# Varying a minibinder against a fructose PTS component

A lone tyrosine was the only aromatic residue at the binding site, set among aliphatic side chains, three glutamates and several lysines. The target was the fructose-specific IIB/IIC component of a phosphotransferase system (PTS) from Bacillota, possibly a single domain of it, and the binder was a 64-residue helical miniprotein.

Target sequence: MEVTKIKVVAVTACPTGLAQTYLAAEALEIAAKRVGIQIKVETQGKIGIENQLSQENIKNADLVILTKDKDIINKERFKDKEVFKVSVVDIIKKSDSILNSIKDYLKGEKKVLTL

Starting binder: SLAARREAGRISRRALELIREMGGKPVYLLIFEEHLQLLAENPDDPVKYAQRFLRRVERQKAKQ

Backbone model:
């Protein structure tokens, strides 16, 4: 039996749609590699929607991270998924801690997702 | 530290050079301006902030 890798998808959006949107995405991608989580991050910023999550990405995800700083476009895609909402600032400052907590939570070693 | 702020400045200038190579579109210049504001407001690890920003600009340039 092989242990399957934890799969997370995320959407980042900040009120200006500028640097924080993209810095949060980069922080998650770097942290996921460090922690051993598979991640795909869609950004909804001034450049437009990039790295858009497919139906398959969402279906296969163990958890969805949504930033809470601005309404997420097409949020209905996640109606049947477990969602963790977090600010862009917290992602940028605490990305390793957040993904480690998600990992522990999904393994059943932690009952509540907290920062 | 002063050394960390200087290094963040060097990295940020490199990101701006790439933005100009991409045509200097107004939206990317606005993104760069906010990056500088965030560096000024978040002194804990300015090199880390600048490196993340540069990597993002590099990825955007690679799409062109």

Each round mutated the parent sequence, meaning the best design up to that point. However plausible, all structures and binding effects here were computed, not measured.

## Round 1: H35Y

Binder H35, on helix 2, only grazed target A19. Replacing it with tyrosine greatly reduced predicted binding. The variant could not be placed reliably, so the cause was uncertain, though the larger ring may have lacked room.

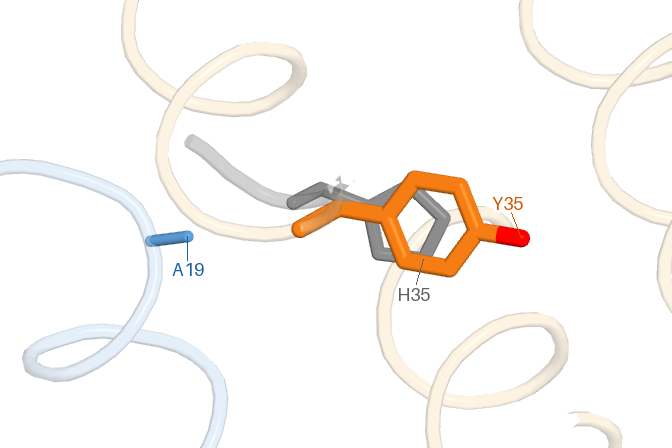
H35Y laid onto the parent pose near target A19, with the old side chain gray, the new one orange and the target blue. Only one of the repeated predictions is pictured each time, with dashes for its possible hydrogen bonds; the description keeps to bonds found in a majority of the models.

## Round 2: Y28D

Aspartate replaced Y28, a helix 2 residue that rested against target I47. The variant was expected to be a much weaker binder. No dependable pose emerged, but a short, charged side chain would probably cover isoleucine poorly.

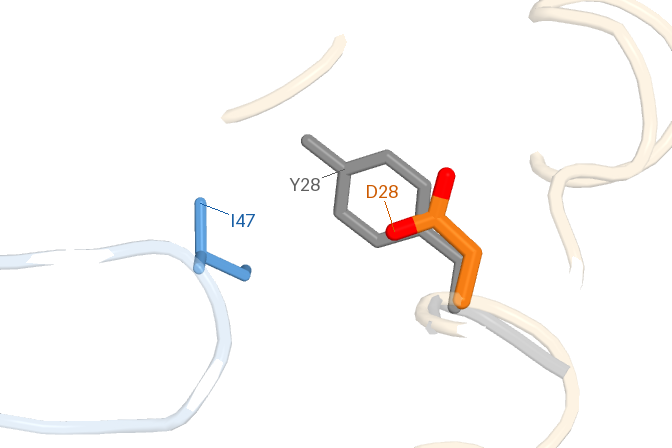
Y28D laid onto the parent pose beside target I47.

## Round 3: R56N

On binder helix 3, R56 lay against target Y22 and E26 and formed salt bridges with E26 and E29. With asparagine there, predicted binding was reduced. The new contacts were uncertain; asparagine plausibly lacked the reach and charge to maintain the old ones.

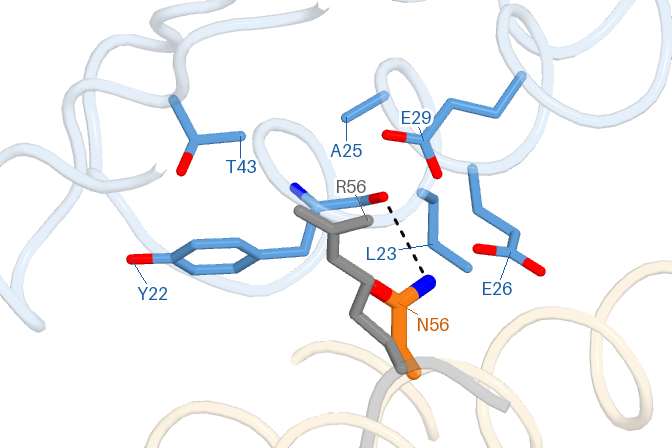
R56N with target residues including Y22, E26 and E29.

## Round 4: E34R

E34 on helix 2 touched target L18 and A19 and hydrogen-bonded to T16 and the backbone of A19 and Q20. Switching to arginine was expected to reduce affinity sharply. The model gave no trustworthy placement, and arginine may have been too long to sit so near the target backbone.

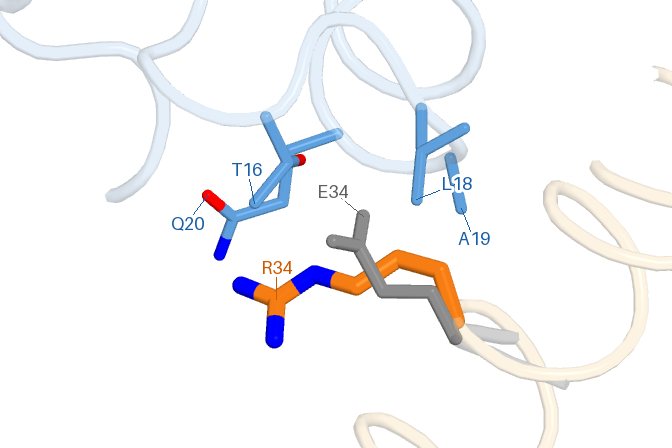
E34R laid onto the parent pose with target T16, L18, A19 and Q20.

## Round 5: R55V and R59L

Two helix 3 arginines became hydrophobic. R55 had paired with target E26 and touched I30, while R59 had paired with E26 and E29. Predicted binding fell steeply, and no reliable complex was obtained. Removing two positive charges opposite these glutamates was a likely cause, although the mutations' effects could not be separated.

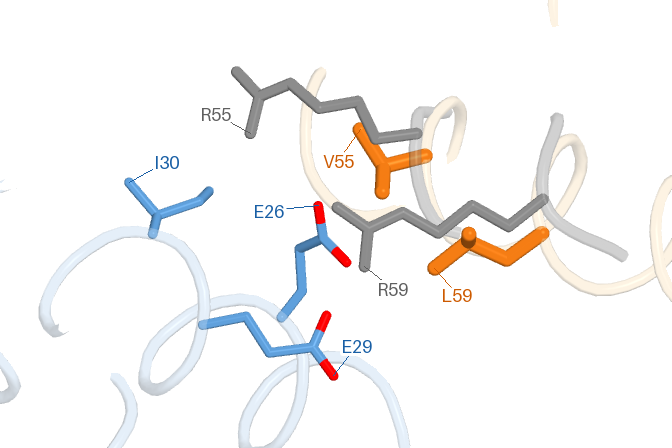
R55V and R59L laid onto the parent pose with target E26, E29 and I30.

## Round 6: I31Y and K63Q

I31 on helix 2 nestled against target L18, A19 and Y22, and K63 on helix 3 formed a salt bridge with target E50. Changing them to tyrosine and glutamine gave what was expected to be a far weaker binder, with no settled pose. Crowding at position 31, the lost charge at 63, or both could have been responsible.

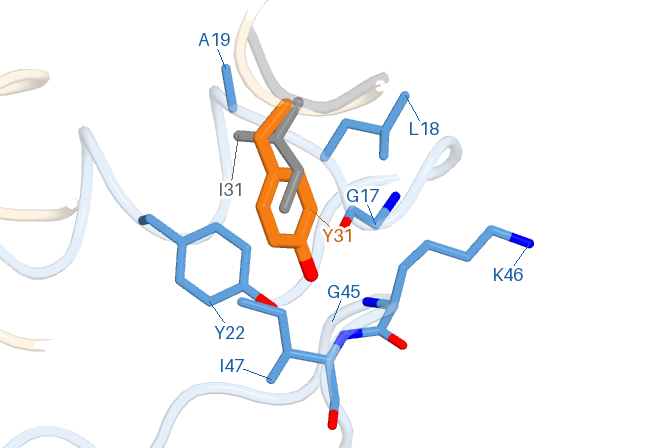
I31Y laid onto the parent pose with target residues including L18, A19, Y22 and I47.

## Round 7: R59Q

Binder R59, the partner of target E26 and E29, was next changed alone, to glutamine. Predicted binding was essentially unchanged, and the starting design remained the parent sequence. Q59 hydrogen-bonded to E26, while binder Y49 and R55 gained packing against target L23 and E26, respectively. These contacts may have offset the lost salt bridges.

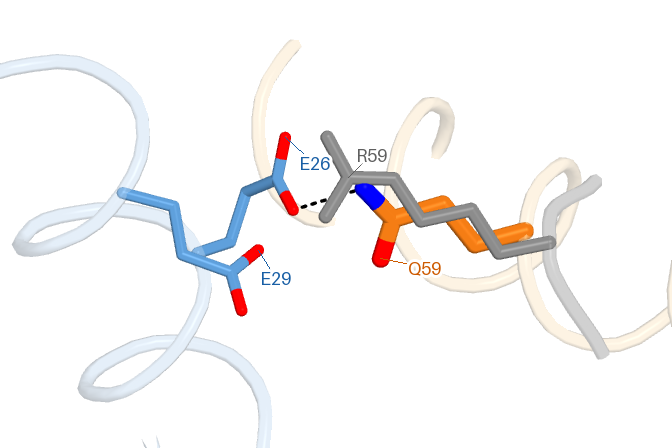
R59Q with target E26 and E29.

## Round 8: E34S and R59K

Serine replaced binder E34, which had contacted target T16, L18, A19 and Q20, and lysine replaced R59 opposite target E26 and E29. Predicted binding improved greatly, and both mutations entered the parent sequence.

S34 still touched L18 and A19 and hydrogen-bonded to the A19 backbone, while K59 preserved both salt bridges. A small, neutral side chain may have been cheaper to bury than glutamate, which must shed tightly held water. Neither mutation was tested alone, so the gain belonged to the pair.

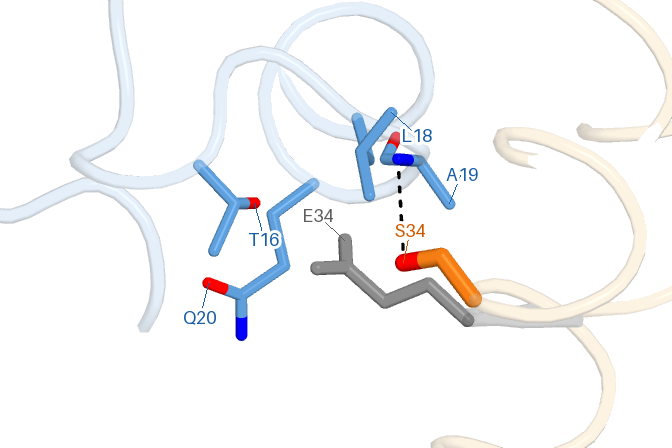
E34S with target T16, L18, A19 and Q20.

## Round 9: R52L

R52 on helix 3 lay against target E26 and A27 and hydrogen-bonded to the I92 backbone. Leucine in its place was expected to enhance affinity and was carried forward.

L52 retained the packing. Binder K48 gained hydrogen bonds to the backbone of target I92 and K93, and binder N42 gained one to K93, although R56 lost its salt bridge to target E29. Leucine probably supplied the nonpolar contact without burying a charge, leaving the polar work to nearby residues.

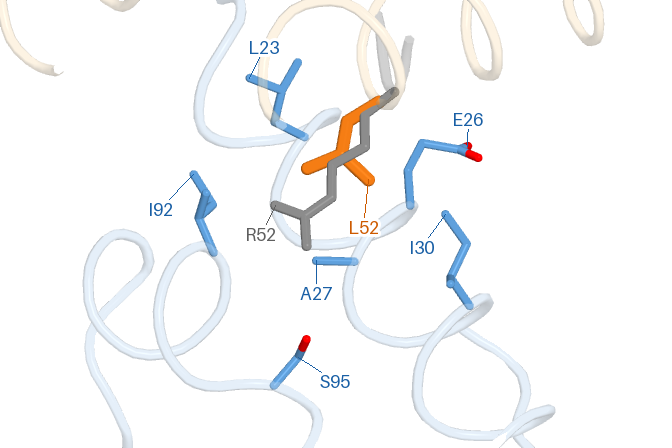
R52L with target residues including L23, E26, A27 and I92.

## Round 10: S34Y

Tyrosine replaced binder S34, which sat against target L18 and A19. Predicted binding was strongly reduced. Y34 touched T16 and L18 but lost the hydrogen bond to the A19 backbone. Elsewhere, binder L30 and R55 gained packing, while R55 lost a salt bridge to target E29. Together with E34R, this suggested that position 34 accommodated bulky residues poorly.

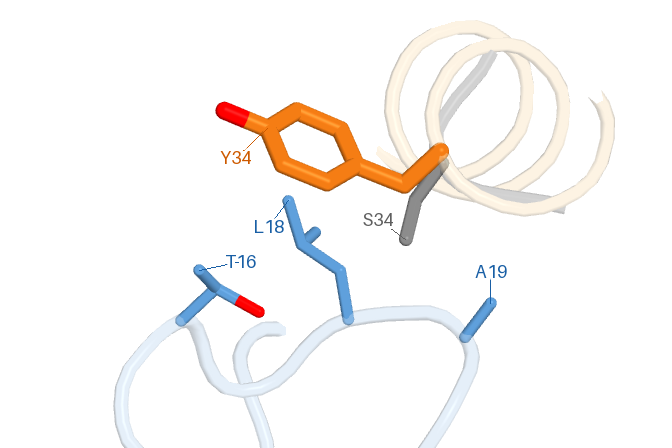
S34Y with target T16, L18 and A19.

## Round 11: K48R

K48 on helix 3, hydrogen-bonded to the backbone of target I92 and K93, became arginine. This left predicted binding about the same, so lysine stayed. R48 kept the I92 bond and exchanged the other for one to target S95, apparently an even trade.

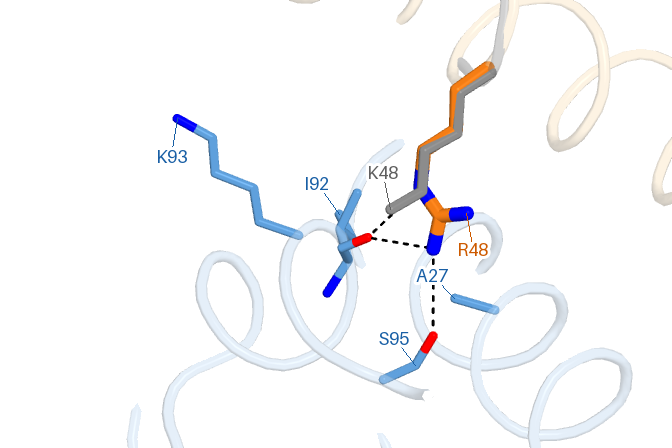
K48R with target A27, I92, K93 and S95.

## Round 12: L38F and R56F

Two binder positions became phenylalanine. In the parent sequence, L38 on helix 2 touched target A19 and Q20, while R56 lay against Y22 and E26 and paired with E26 and E50. The double mutant was expected to be a stronger binder and became the parent sequence.

F38 reached target Q20, L23 and I92, and F56 contacted Y22, E26 and I47. Target K93 gained packing from binder N42 and Y49 and a salt bridge from D44, while Y49 left target L23. Broader nonpolar coverage and the K93 contacts may together have outweighed the lost arginine salt bridges.

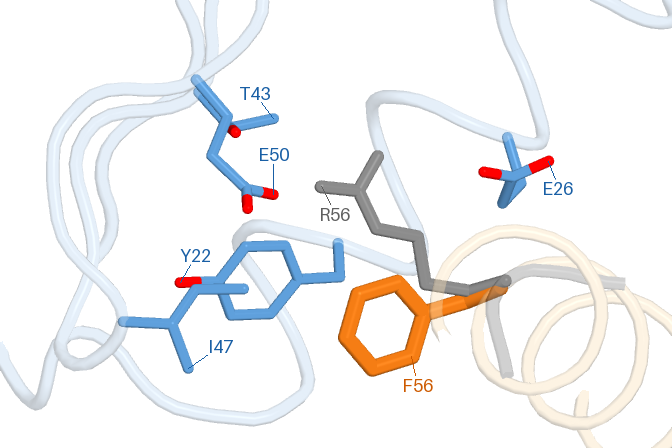
R56F with target Y22, E26, T43, I47 and E50.

## Round 13: F38Y and F56G

Binder F38, against target Q20, L23 and I92, became tyrosine, and F56, against Y22, E26 and I47, became glycine. Predicted binding was roughly unchanged, and neither mutation was kept. Y38 held the same partners, but G56 merely brushed E26. The contacts did not explain why losing an entire ring was tolerated in this pair.

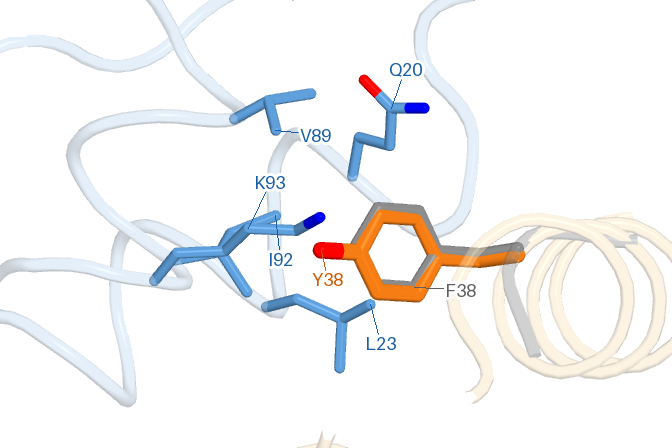
F38Y with target Q20, L23, V89, I92 and K93.

## Round 14: I31V and F56K

Valine replaced binder I31, which touched target L18, A19, Y22 and I47, and lysine replaced F56 beside Y22, E26 and I47. Expected affinity held steady, and the parent sequence was retained. V31 kept all four partners. K56 lost I47 but formed a salt bridge with target E50, while binder R55 lost packing against E26. The new charge pair may have balanced the reduced packing.

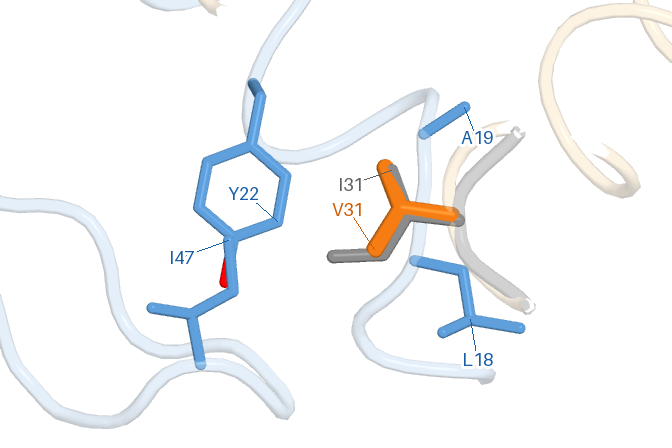
I31V with target L18, A19, Y22 and I47.

## Round 15: D44Q

D44, in a binder loop, formed a salt bridge with target K93. Glutamine made no appreciable difference to predicted binding and was not adopted. Q44 scarcely reached K93, and binder Y49 also lost its contact with that lysine. The salt bridge probably contributed little, as is common for charge pairs exposed to water.

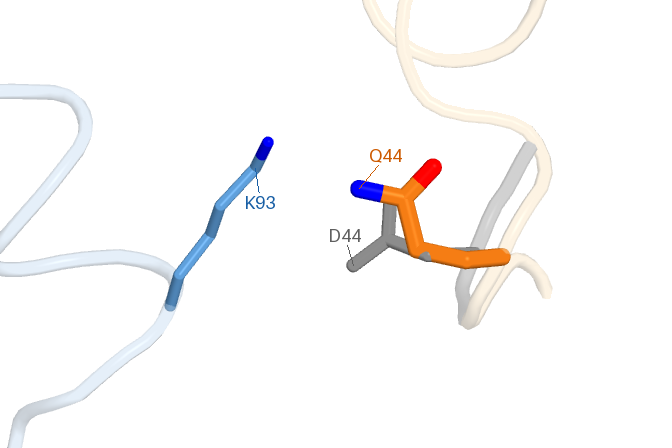
D44Q with target K93.

## Round 16: V27Q

V27 on helix 2, which leaned on target K46, was changed to glutamine. Predicted binding was again about the same, and valine remained. Q27 touched target I47 instead, suggesting that either contact could serve.

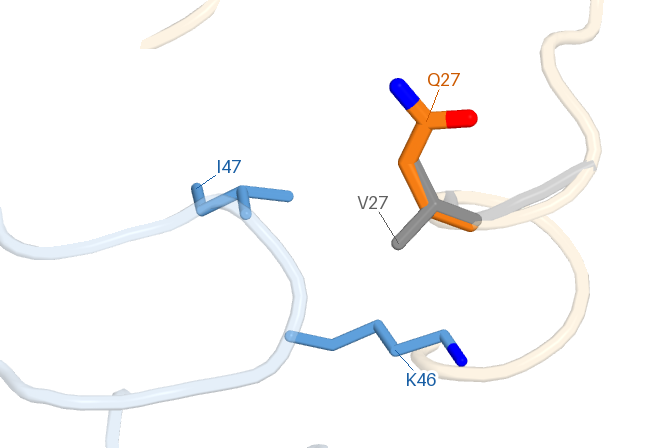
V27Q with target K46 and I47.

## The top-ranked design

The round 12 variant ranked best overall. It carried E34S, L38F, R52L, R56F and R59K and was expected to be a much stronger binder than the starting design.

Final sequence: SLAARREAGRISRRALELIREMGGKPVYLLIFESHLQFLAENPDDPVKYAQLFLRFVEKQKAKQ

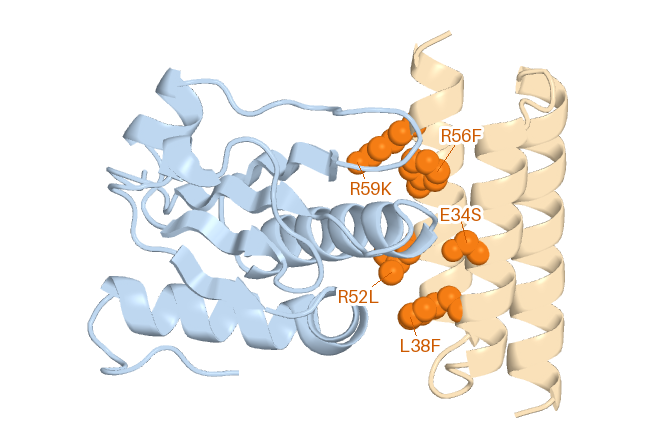
The final complex, with the target pale blue, the binder pale orange and side chains that differ from the start as orange spheres.

## What this target wants from a binder

On binder helix 2, the predictions favored nonpolar coverage: tyrosine at 28 against target I47, a branched aliphatic residue at 31 against L18, A19 and Y22, and an aromatic ring at 38 against L23 and I92. At 34, the best designs had a small serine hydrogen-bonded to the target backbone. The support for these choices at 31, 34 and 38 came partly or wholly from paired mutations.

On helix 3, they favored leucine at 52, lysine or arginine at 48 to reach the target backbone at I92, and positive charge across 55, 59 and 63 facing target E26, E29 and E50, although 59 alone accepted glutamine. Binder positions 27 and 44 also tolerated glutamine. Position 56 seemed to depend on context, since asparagine was unfavorable early, whereas phenylalanine, glycine and lysine all appeared in later, similarly ranked designs.

The predictions argued against bulky residues at binder positions 34 and 35, aspartate at 28, hydrophobic replacement of both 55 and 59, and tyrosine at 31 combined with loss of the charge at 63.